The target is a CesT family chaperone from Pseudomonas, a kind of protein that escorts effectors to the type III secretion system. The site in question combines a largely hydrophobic stretch of helix with neighbouring strands and loops.

Target sequence: MKQLLLRLAQRLAIEPPSADSHGCYHIFLEGHDLVLEPTGTQFTVRSVLPCALDLQGQEGLAAAQRALEMVTGWARRVPQAVVVDPQGQWVVEARVELAGLQYPRFERLLYAQVEALEALRPLFDMSPRRRHGGAMVCRP

We begin with an 82-residue minibinder: MTAIVNFIISPDGTVLAAVLDEDEIDVLSGANLPDAETVPDPDDPDGELVVFEAEDADGEPVTVSIPESELPHGRTEARVDR

Predicted complex (target, then binder):
Amino acid sequence: MKQLLLRLAQRLAIEPPSADSHGCYHIFLEGHDLVLEPTGTQFTVRSVLPCALDLQGQEGLAAAQRALEMVTGWARRVPQAVVVDPQGQWVVEARVELAGLQYPRFERLLYAQVEALEALRPLFDMSPRRRHGGAMVCRP
Amino acid sequence: MTAIVNFIISPDGTVLAAVLDEDEIDVLSGANLPDAETVPDPDDPDGELVVFEAEDADGEPVTVSIPESELPHGRTEARVDR
């Protein structure tokens, strides 16, 4: 993992990220926070979504089903999925094998995380009025 | 038989799932995690399955069997039976 992160830092002209106290790497990419956690022969990429959906509410349930539909639609192309962590946070997560991972695929993985967050984020924005002028974004 | 399944498990045990059958997405409804019940995985002597029952978009019953070890990950290949 460190060599992949060194090459990424060179390409982005940034300092290589260091692991935090939990062994996780934090990357800020295209306006999104990506947390990379090594686990044995794999690592995960995680990003927290703006809010939790209330599955007991009609709007929250519909948004969650829509999110499942989206991640299922790309499941053969990219590893990003949506999960709820033990703290109840909604997270975009990708679990990836480190063995044989080359830099071009590593870079595509990180940008796939960004794309997944961009696609899913509107479903987790329950207050489009705060964004000013987005009248058609969250219709229910 | 075996398909890619994405699933979300809420803290109260509600399960939402979607199945990728070839290129068709089937969003399932009406599922809850069973009370602490697992069954032996016939394909893994050291593994157990969590089995839940749901309905497809047409209201037809669907049974999904997820390896217990995959529950934290939100996506796995799983057995899907009608």
């Amino acid at each position: 993992m460190k060599q992949l992160l060194l090459r990424l830092a060179q390409r982005l002209a940034i300092e290589p990220p260091s692991a935090d106290s939990h062994g996780c790497y934090h990357i800020f990419l295209e306006g999104h926070d990506l947390v990379l956690e090594p686990t044995g022969t794999q690592f995960t990429v995680r990003s927290v979504l703006p809010c939790a959906l209330d599955l007991q509410g009609q709007e929250g349930l519909a948004a969650a089903q829509r999110a499942l539909e989206m991640v299922t639609g790309w499941a053969r192309r990219v590893p990003q999925a949506v999960v709820v962590d033990p703290q109840g946070q909604w997270v975009v997560e990708a679990r990836v094998e480190l063995a044989g991972l080359q830099y071009p695929r590593f870079e595509r993985l990180l940008y796939a995380q960004v794309e997944a967050l961009e696609a899913l984020r509107p479903l987790f924005d329950m207050s489009p009025r705060r964004r000013h002028g987005g009248a058609m974004v969250c219709r229910p | 038989m075996t398909a890619i399944v994405n699933f979300i498990i809420s803290p109260d045990g509600t399960v939402l799932a979607a199945v990728l059958d070839e290129d068709e997405i089937d969003v399932l409804s009406g599922a809850n995690l069973p009370d602490a019940e697992t069954v032996p995985d016939p394909d893994d002597p050291d593994g157990e399955l969590v089995v839940f029952e749901a309905e497809d978009a047409d209201g037809e019953p669907v049974t999904v069997s997820i390896p217990e070890s995959e529950l934290p990950h939100g996506r796995t290949e799983a057995r899907v039976d009608r």

Nothing here has been measured: all structures and effects on binding are computed predictions. Each variant is compared with the parent sequence, meaning the best design so far.

## Variant 1: p.Arg75Gln

Problem: Binder Arg75, on a strand, hydrogen-bonds to the target backbone at Val71, Val78, Pro79 and Gln80, and rests against target Ala75, Pro79 and Ala81. Say we engineer p.Arg75Gln into the binder. Gain, loss, or no real change in predicted binding?

Solution: No real change, so the parent sequence stays. Gln75 keeps only the contact with target Ala81. Apparently the hydrogen bonds are dispensable, at least with a polar replacement.

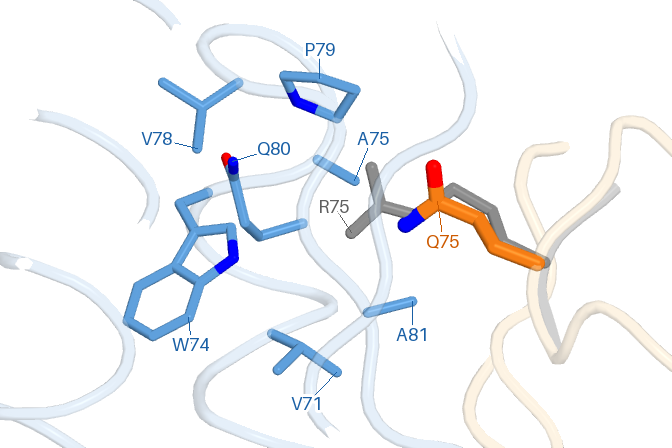
Here p.Arg75Gln is shown with the old side chain gray, the new one orange and target residues blue, including Val71, Pro79 and Ala81. Throughout, dashed lines are the polar contacts of just the one model drawn; the description keeps to bonds found in a majority of the models.

## Variant 2: p.Ile8Trp

Problem: Ile8, on the binder's first strand, nestles against target Leu68, Val82 and Trp90. If we make p.Ile8Trp, do we lose predicted affinity?

Solution: Yes, it falls sharply. Tryptophan keeps those partners, reaches target Ala64 and Ala67, and hydrogen-bonds to the Val82 backbone. However, binder Asn6 and His73 lose interactions, suggesting that the bulky ring disturbs the surrounding fit.

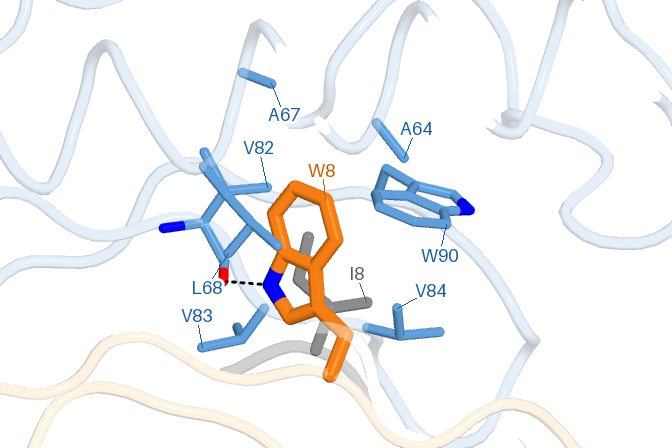
The mutation p.Ile8Trp among target Ala64, Leu68, Val82 and Trp90.

## Variant 3: p.Arg75Trp

Problem: Binder Arg75 bonds to the backbone of the target loop around Pro79. In your opinion, does p.Arg75Trp push predicted affinity up or down?

Solution: Down, a long way. The variant cannot be placed reliably on the target, so its contacts are unknown. A large, rigid ring may simply not fit where flexible arginine does.

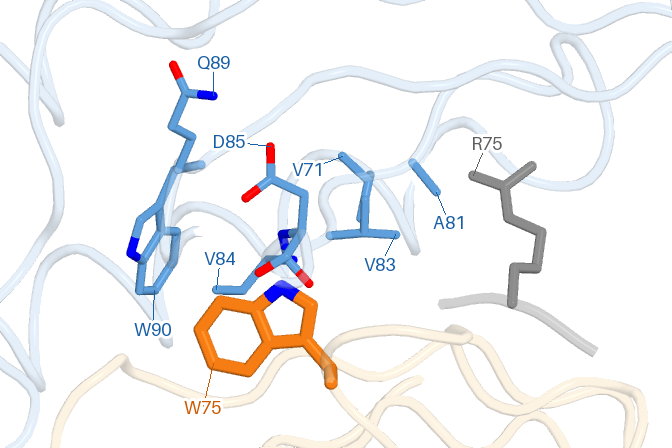
The p.Arg75Trp variant laid onto the parent sequence's pose, with target Val71, Ala81 and Trp90.

## Variant 4: p.Ile25Asp

Problem: Ile25, on the binder's third strand, lies against the target helix at Glu69, Thr72 and Gly73. If we introduce p.Ile25Asp, should we expect the binder to improve?

Solution: No, expect a steep decline. Asp25 makes no lasting contact with the target. The likely costs are lost nonpolar packing and a negative charge near target Glu69.

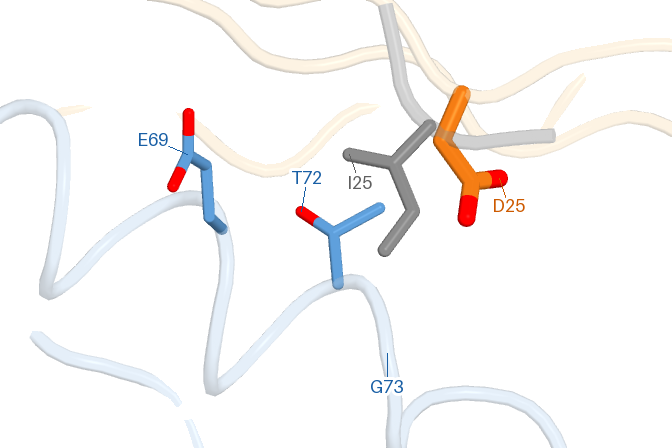
The mutation p.Ile25Asp with target Glu69, Thr72 and Gly73.

## Variant 5: p.Ile25Val

Problem: Take binder Ile25 again, against target Glu69, Thr72 and Gly73. Can p.Ile25Val be regarded as beneficial for engaging the target?

Solution: Yes, it is predicted to be beneficial, and this variant becomes the parent sequence. Val25 keeps target Glu69 and Thr72 but releases Gly73. Valine is still nonpolar and branched, and being one carbon smaller, it may sit more comfortably against the helix.

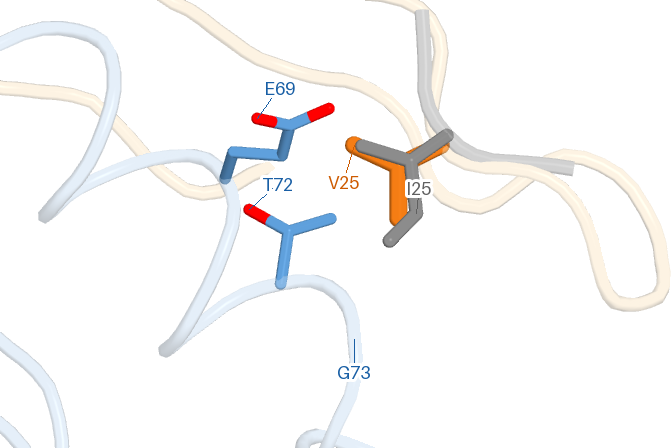
The mutation p.Ile25Val with target Glu69, Thr72 and Gly73.

## Variant 6: p.Thr2Ile

Problem: Thr2, early in the binder's first strand, has no regular partner on the target. Say we build in p.Thr2Ile. Gain, loss, or no real change?

Solution: No real change in predicted binding, and threonine stays. Isoleucine finds no partner either, which probably explains the indifference.

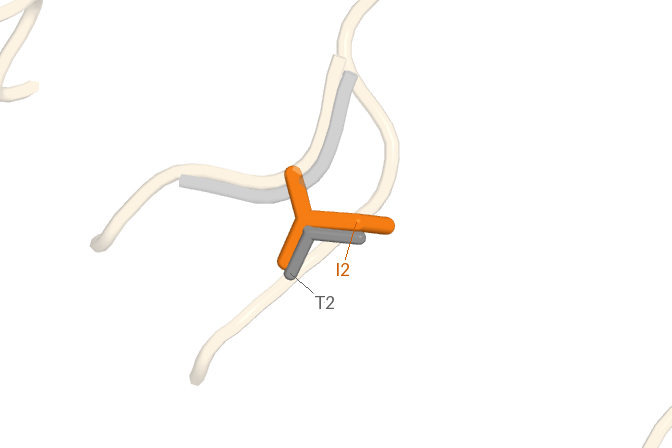
The mutation p.Thr2Ile, with no target residue near enough to draw.

## Variant 7: p.Arg75Ile

Problem: Binder Arg75 offers hydrogen bonds to the target backbone while touching target Ala75, Pro79 and Ala81. If we make p.Arg75Ile, do we lose predicted affinity?

Solution: Yes, a great deal. Ile75 touches only target Ala81, and binder Asn6 loses its hold on target Val71 and Thr72, meeting Leu68 instead. Since glutamine is tolerated, the trouble may be a nonpolar group facing polar backbone.

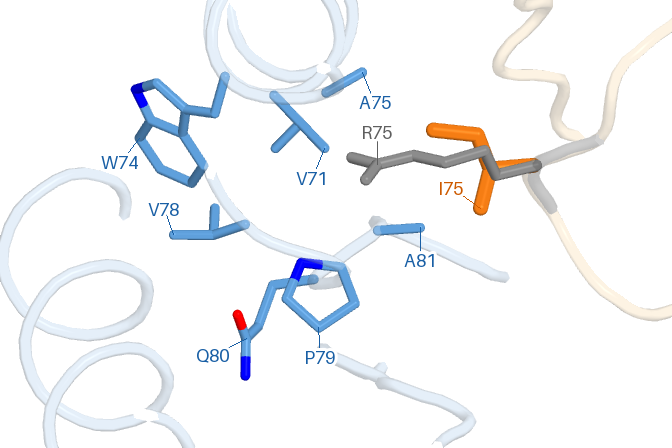
The mutation p.Arg75Ile beside target Ala75, Pro79 and Ala81.

## Variant 8: p.Pro11Trp

Problem: Pro11, in a binder loop, leans on target Val84. Would you say p.Pro11Trp moves predicted affinity up or down?

Solution: Down. Trp11 settles on no target residue, and neighbouring binder Asp12 loses its hydrogen bond to target Gln56. Proline's rigidity plausibly shapes the loop for both contacts.

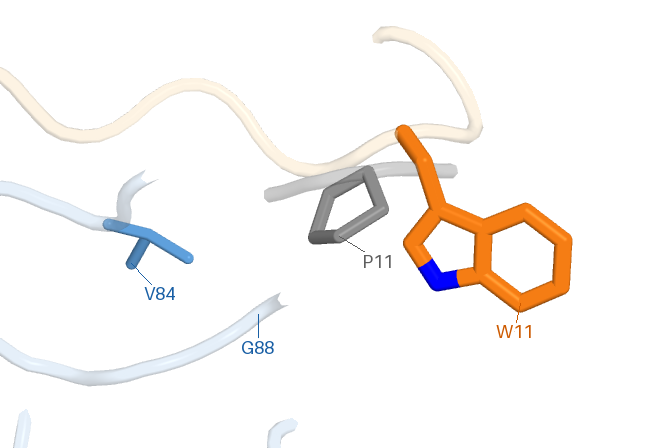
The mutation p.Pro11Trp with target Val84 and Gly88.

## Variant 9: p.Ala18Arg

Problem: Ala18, on the binder's second strand, sits against target Leu68 and Thr72. Should we expect p.Ala18Arg to improve the binder?

Solution: No, expect a large decline. Arg18 adds target Glu69 to those contacts, but without a salt bridge. Binder Ile8 loses target Val82, and binder Glu22 loses its backbone hydrogen bond to target Arg76. The long side chain probably crowds a closely packed spot.

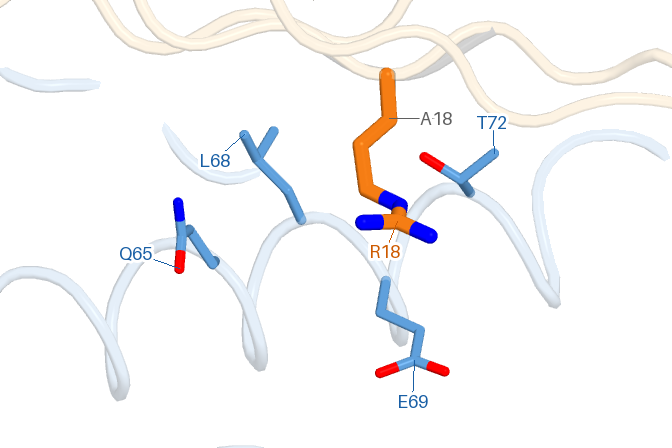
The mutation p.Ala18Arg near target Leu68, Glu69 and Thr72.

## Variant 10: p.Leu20Ile

Problem: Leu20, further along the binder's second strand, lies against target Arg76. Can p.Leu20Ile be considered beneficial?

Solution: No, it is predicted to be detrimental. Ile20 touches target Thr72 instead, and although binder Ile4 picks up target Arg76, binder Pro11 loses target Val84. Branching closer to the backbone seems to redirect the packing, even at equal size.

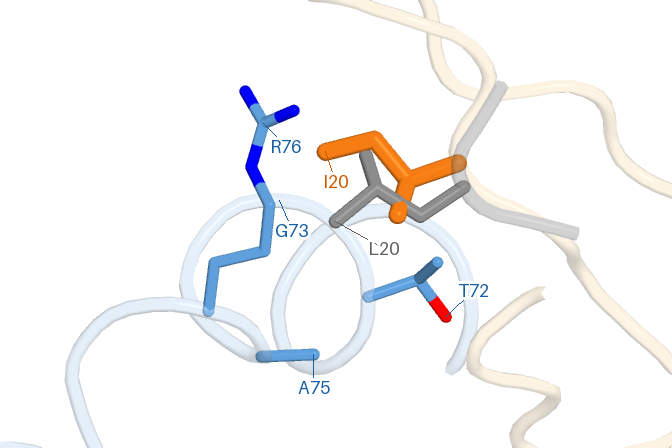
The mutation p.Leu20Ile with target Thr72 and Arg76.

## Variant 11: p.Ile8Arg

Problem: Binder Ile8 contacts target Leu68, Val82 and Trp90. Say we engineer in p.Ile8Arg. Gain, loss, or no real change?

Solution: A large loss in predicted binding. Arg8 keeps target Trp90 but trades Leu68 and Val82 for Leu55 and Val84, while binder Pro11 and Asp12 lose their contacts. This hydrophobic patch probably accommodates a long, charged side chain poorly.

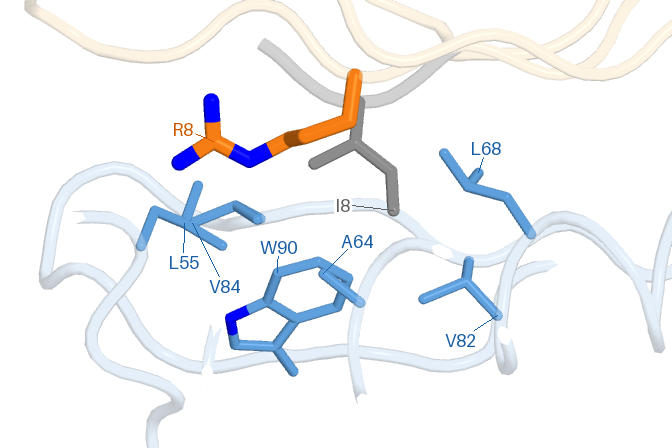
The mutation p.Ile8Arg among target Leu55, Leu68, Val82, Val84 and Trp90.

## Variant 12: p.Leu20Arg

Problem: Binder Leu20 has target Arg76 as its packing partner. If we make p.Leu20Arg, do we lose predicted affinity?

Solution: Yes, it falls. Arg20 still touches target Arg76 and adds a hydrogen bond to the backbone of target Gly73. Two positive charges now sit close together, and their repulsion likely outweighs the new bond.

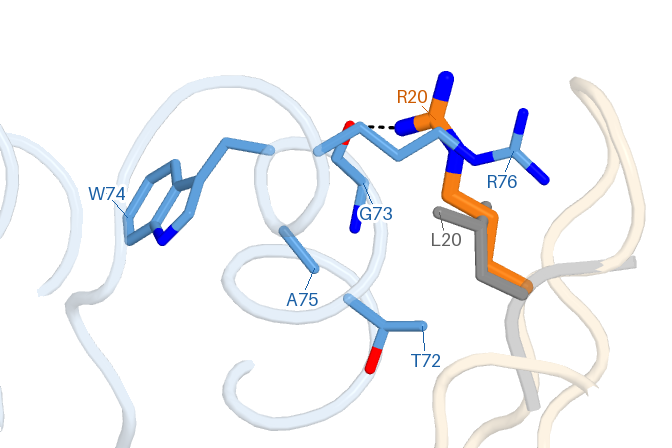
The mutation p.Leu20Arg with target Gly73 and Arg76.

## Variant 13: p.Arg75Leu

Problem: Binder Arg75 combines hydrogen bonds to the target backbone with packing against target Ala75, Pro79 and Ala81. What is your view: does p.Arg75Leu push predicted affinity up or down?

Solution: Far down. Leu75 touches target Ala75 and Ala81, but its side chain cannot hydrogen-bond, and binder Asn6 again exchanges target Val71 for Leu68. With isoleucine and tryptophan also costly and glutamine tolerated, the position appears to need polarity more than charge.

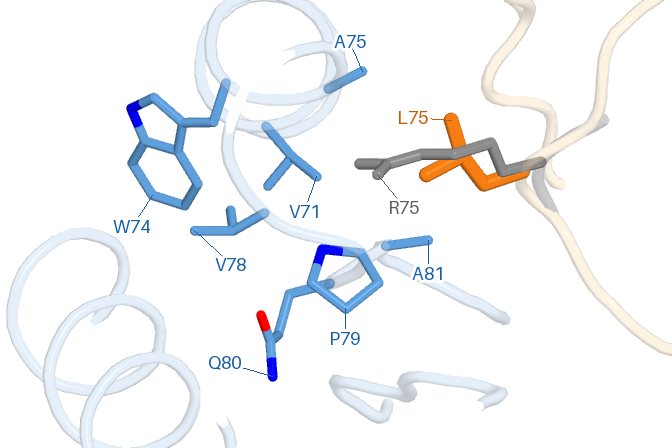
The mutation p.Arg75Leu beside target Val71, Ala75 and Ala81.

## Variant 14: p.Ala17Ile

Problem: Ala17, on the binder's second strand, only grazes target Leu68. If we introduce p.Ala17Ile, should we expect improvement?

Solution: Yes, improvement is expected, and the mutation joins p.Ile25Val in the parent sequence. Ile17 still only grazes Leu68. Binder Leu16 loses target Leu55, and binder Arg75 trades its backbone partners Val71 and Pro79 for target Ala75. These contacts do not explain the gain; isoleucine's preference for strands may steady the binder.

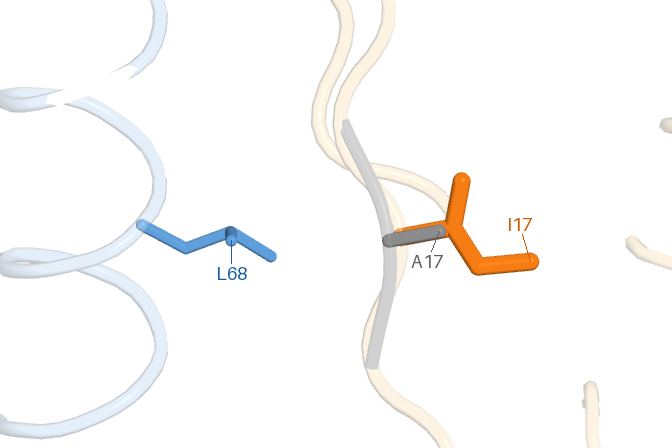
The mutation p.Ala17Ile with target Leu68.

## Variant 15: p.Ser10Ala

Problem: Ser10, on the binder's first strand, brushes target Leu55. Can p.Ser10Ala be regarded as beneficial?

Solution: No, it is predicted to be inconsequential and is not kept. Ala10 makes the same faint contact, and binder Leu16 regains target Leu55. The serine hydroxyl seems to contribute little.

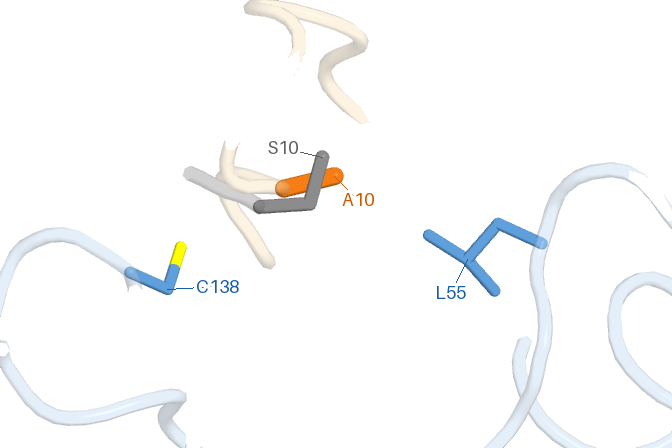
The mutation p.Ser10Ala with target Leu55 and Cys138.

## Variant 16: p.Ser69Ala

Problem: Ser69, in the binder's helix, makes no persistent target contact. Say we put in p.Ser69Ala. Gain, loss, or no real change?

Solution: No real change is predicted, so serine stays. Alanine generally suits helices, but it does not engage the target either, and any benefit to the fold is apparently too small to show.

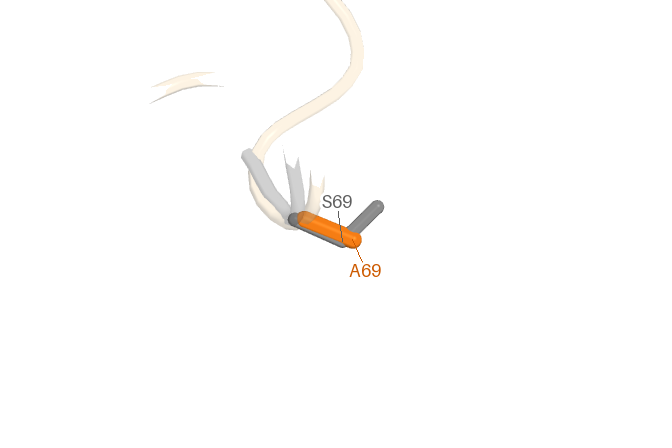
The mutation p.Ser69Ala, with no target residue within drawing range.

## Variant 17: p.Phe7Gln

Problem: Phe7, on the binder's first strand, has only glancing contact with target Leu68 and Val82. If we make p.Phe7Gln, do we lose predicted affinity?

Solution: No, it holds about level, and the parent sequence stands. Gln7 is just as peripheral, suggesting that the ring matters little to the interface. Binder His73 and Arg75 gain hydrogen bonds without evident benefit.

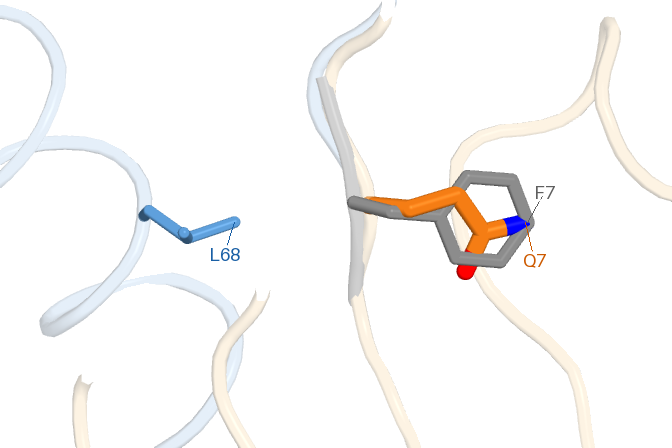
The mutation p.Phe7Gln with target Leu68.

## Variant 18: p.Ile9Val

Problem: Ile9, on the same binder strand, scarcely reaches target Val84. Do you think p.Ile9Val sends predicted affinity up or down?

Solution: Neither direction, it seems, and isoleucine stays. Val9 remains marginal, while binder Arg75 loses its packing against target Ala81. The deleted carbon probably does little at the interface.

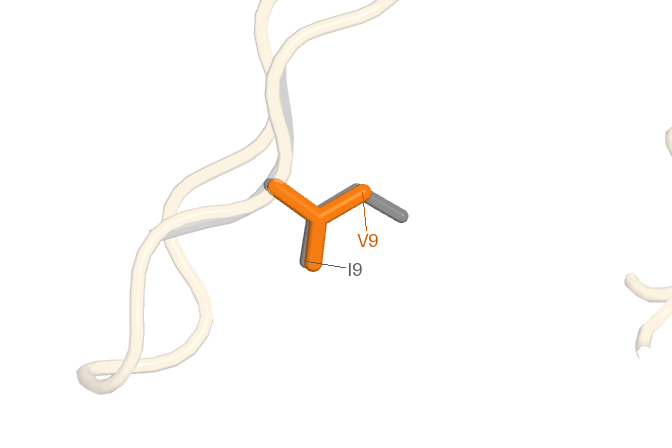
The mutation p.Ile9Val, with no target residue close enough to show.

## Variant 19: p.Thr2Ile

Problem: Binder Thr2 still lacks a steady target partner, but the parent sequence now carries Ile17. Should we expect p.Thr2Ile to improve this binder?

Solution: No, expect no meaningful change, and the mutation is not carried forward. Binder Arg75 reshuffles its bonds to the target backbone, but Ile2 remains unengaged, presumably too distant to matter.

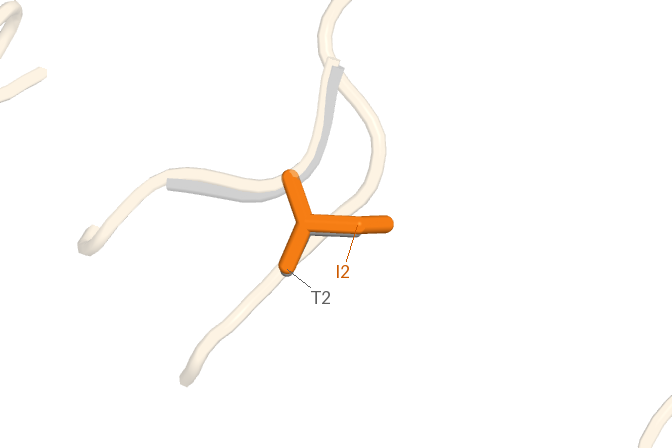
The mutation p.Thr2Ile, again with no target residue near enough to draw.

## What the predictions favor

The best design is p.Ala17Ile/p.Ile25Val, predicted to bind better than the starting design and with a confidently modelled interface.

Final sequence: MTAIVNFIISPDGTVLIAVLDEDEVDVLSGANLPDAETVPDPDDPDGELVVFEAEDADGEPVTVSIPESELPHGRTEARVDR

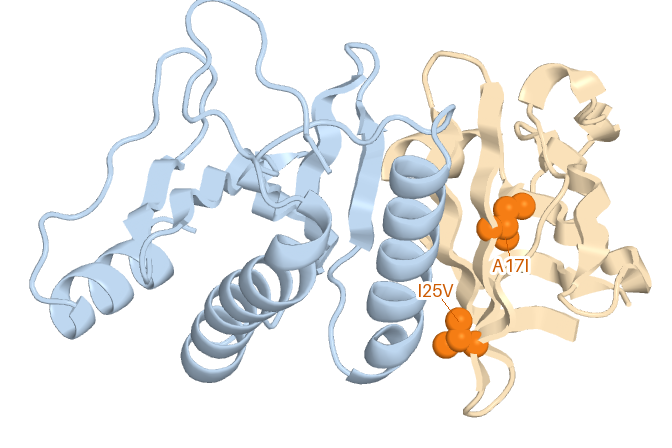
The final complex, with the target pale blue, the binder pale orange and the side chains changed by p.Ala17Ile/p.Ile25Val as orange spheres.

The predictions favor binder strands that lay modestly sized nonpolar side chains against the target. Binder Ile8 suits the patch formed by target Leu68, Val82 and Trp90. Along the target helix, they favor a small binder Ala18 against Leu68 and Thr72, binder Leu20 against Arg76, and binder Val25 against Glu69 and Thr72. Isoleucine is preferred to alanine at binder position 17, perhaps through an effect on the strand itself.

Binder position 75 faces target backbone and appears to want a flexible polar side chain, either arginine or glutamine. Other modelled polar links join binder Asn6 to target Thr72, binder Asp12 to target Gln56, and binder Glu70 to target Arg95, though no variant tests them directly.

In the binder, the predictions argue against tryptophan at 8 or 11, arginine at 8, 18 or 20, isoleucine at 20, aspartate at 25, and hydrophobic residues at 75. Extra contacts alone promise little, since this target seems to favor side chains that match the local size and polarity while leaving their neighbours in place.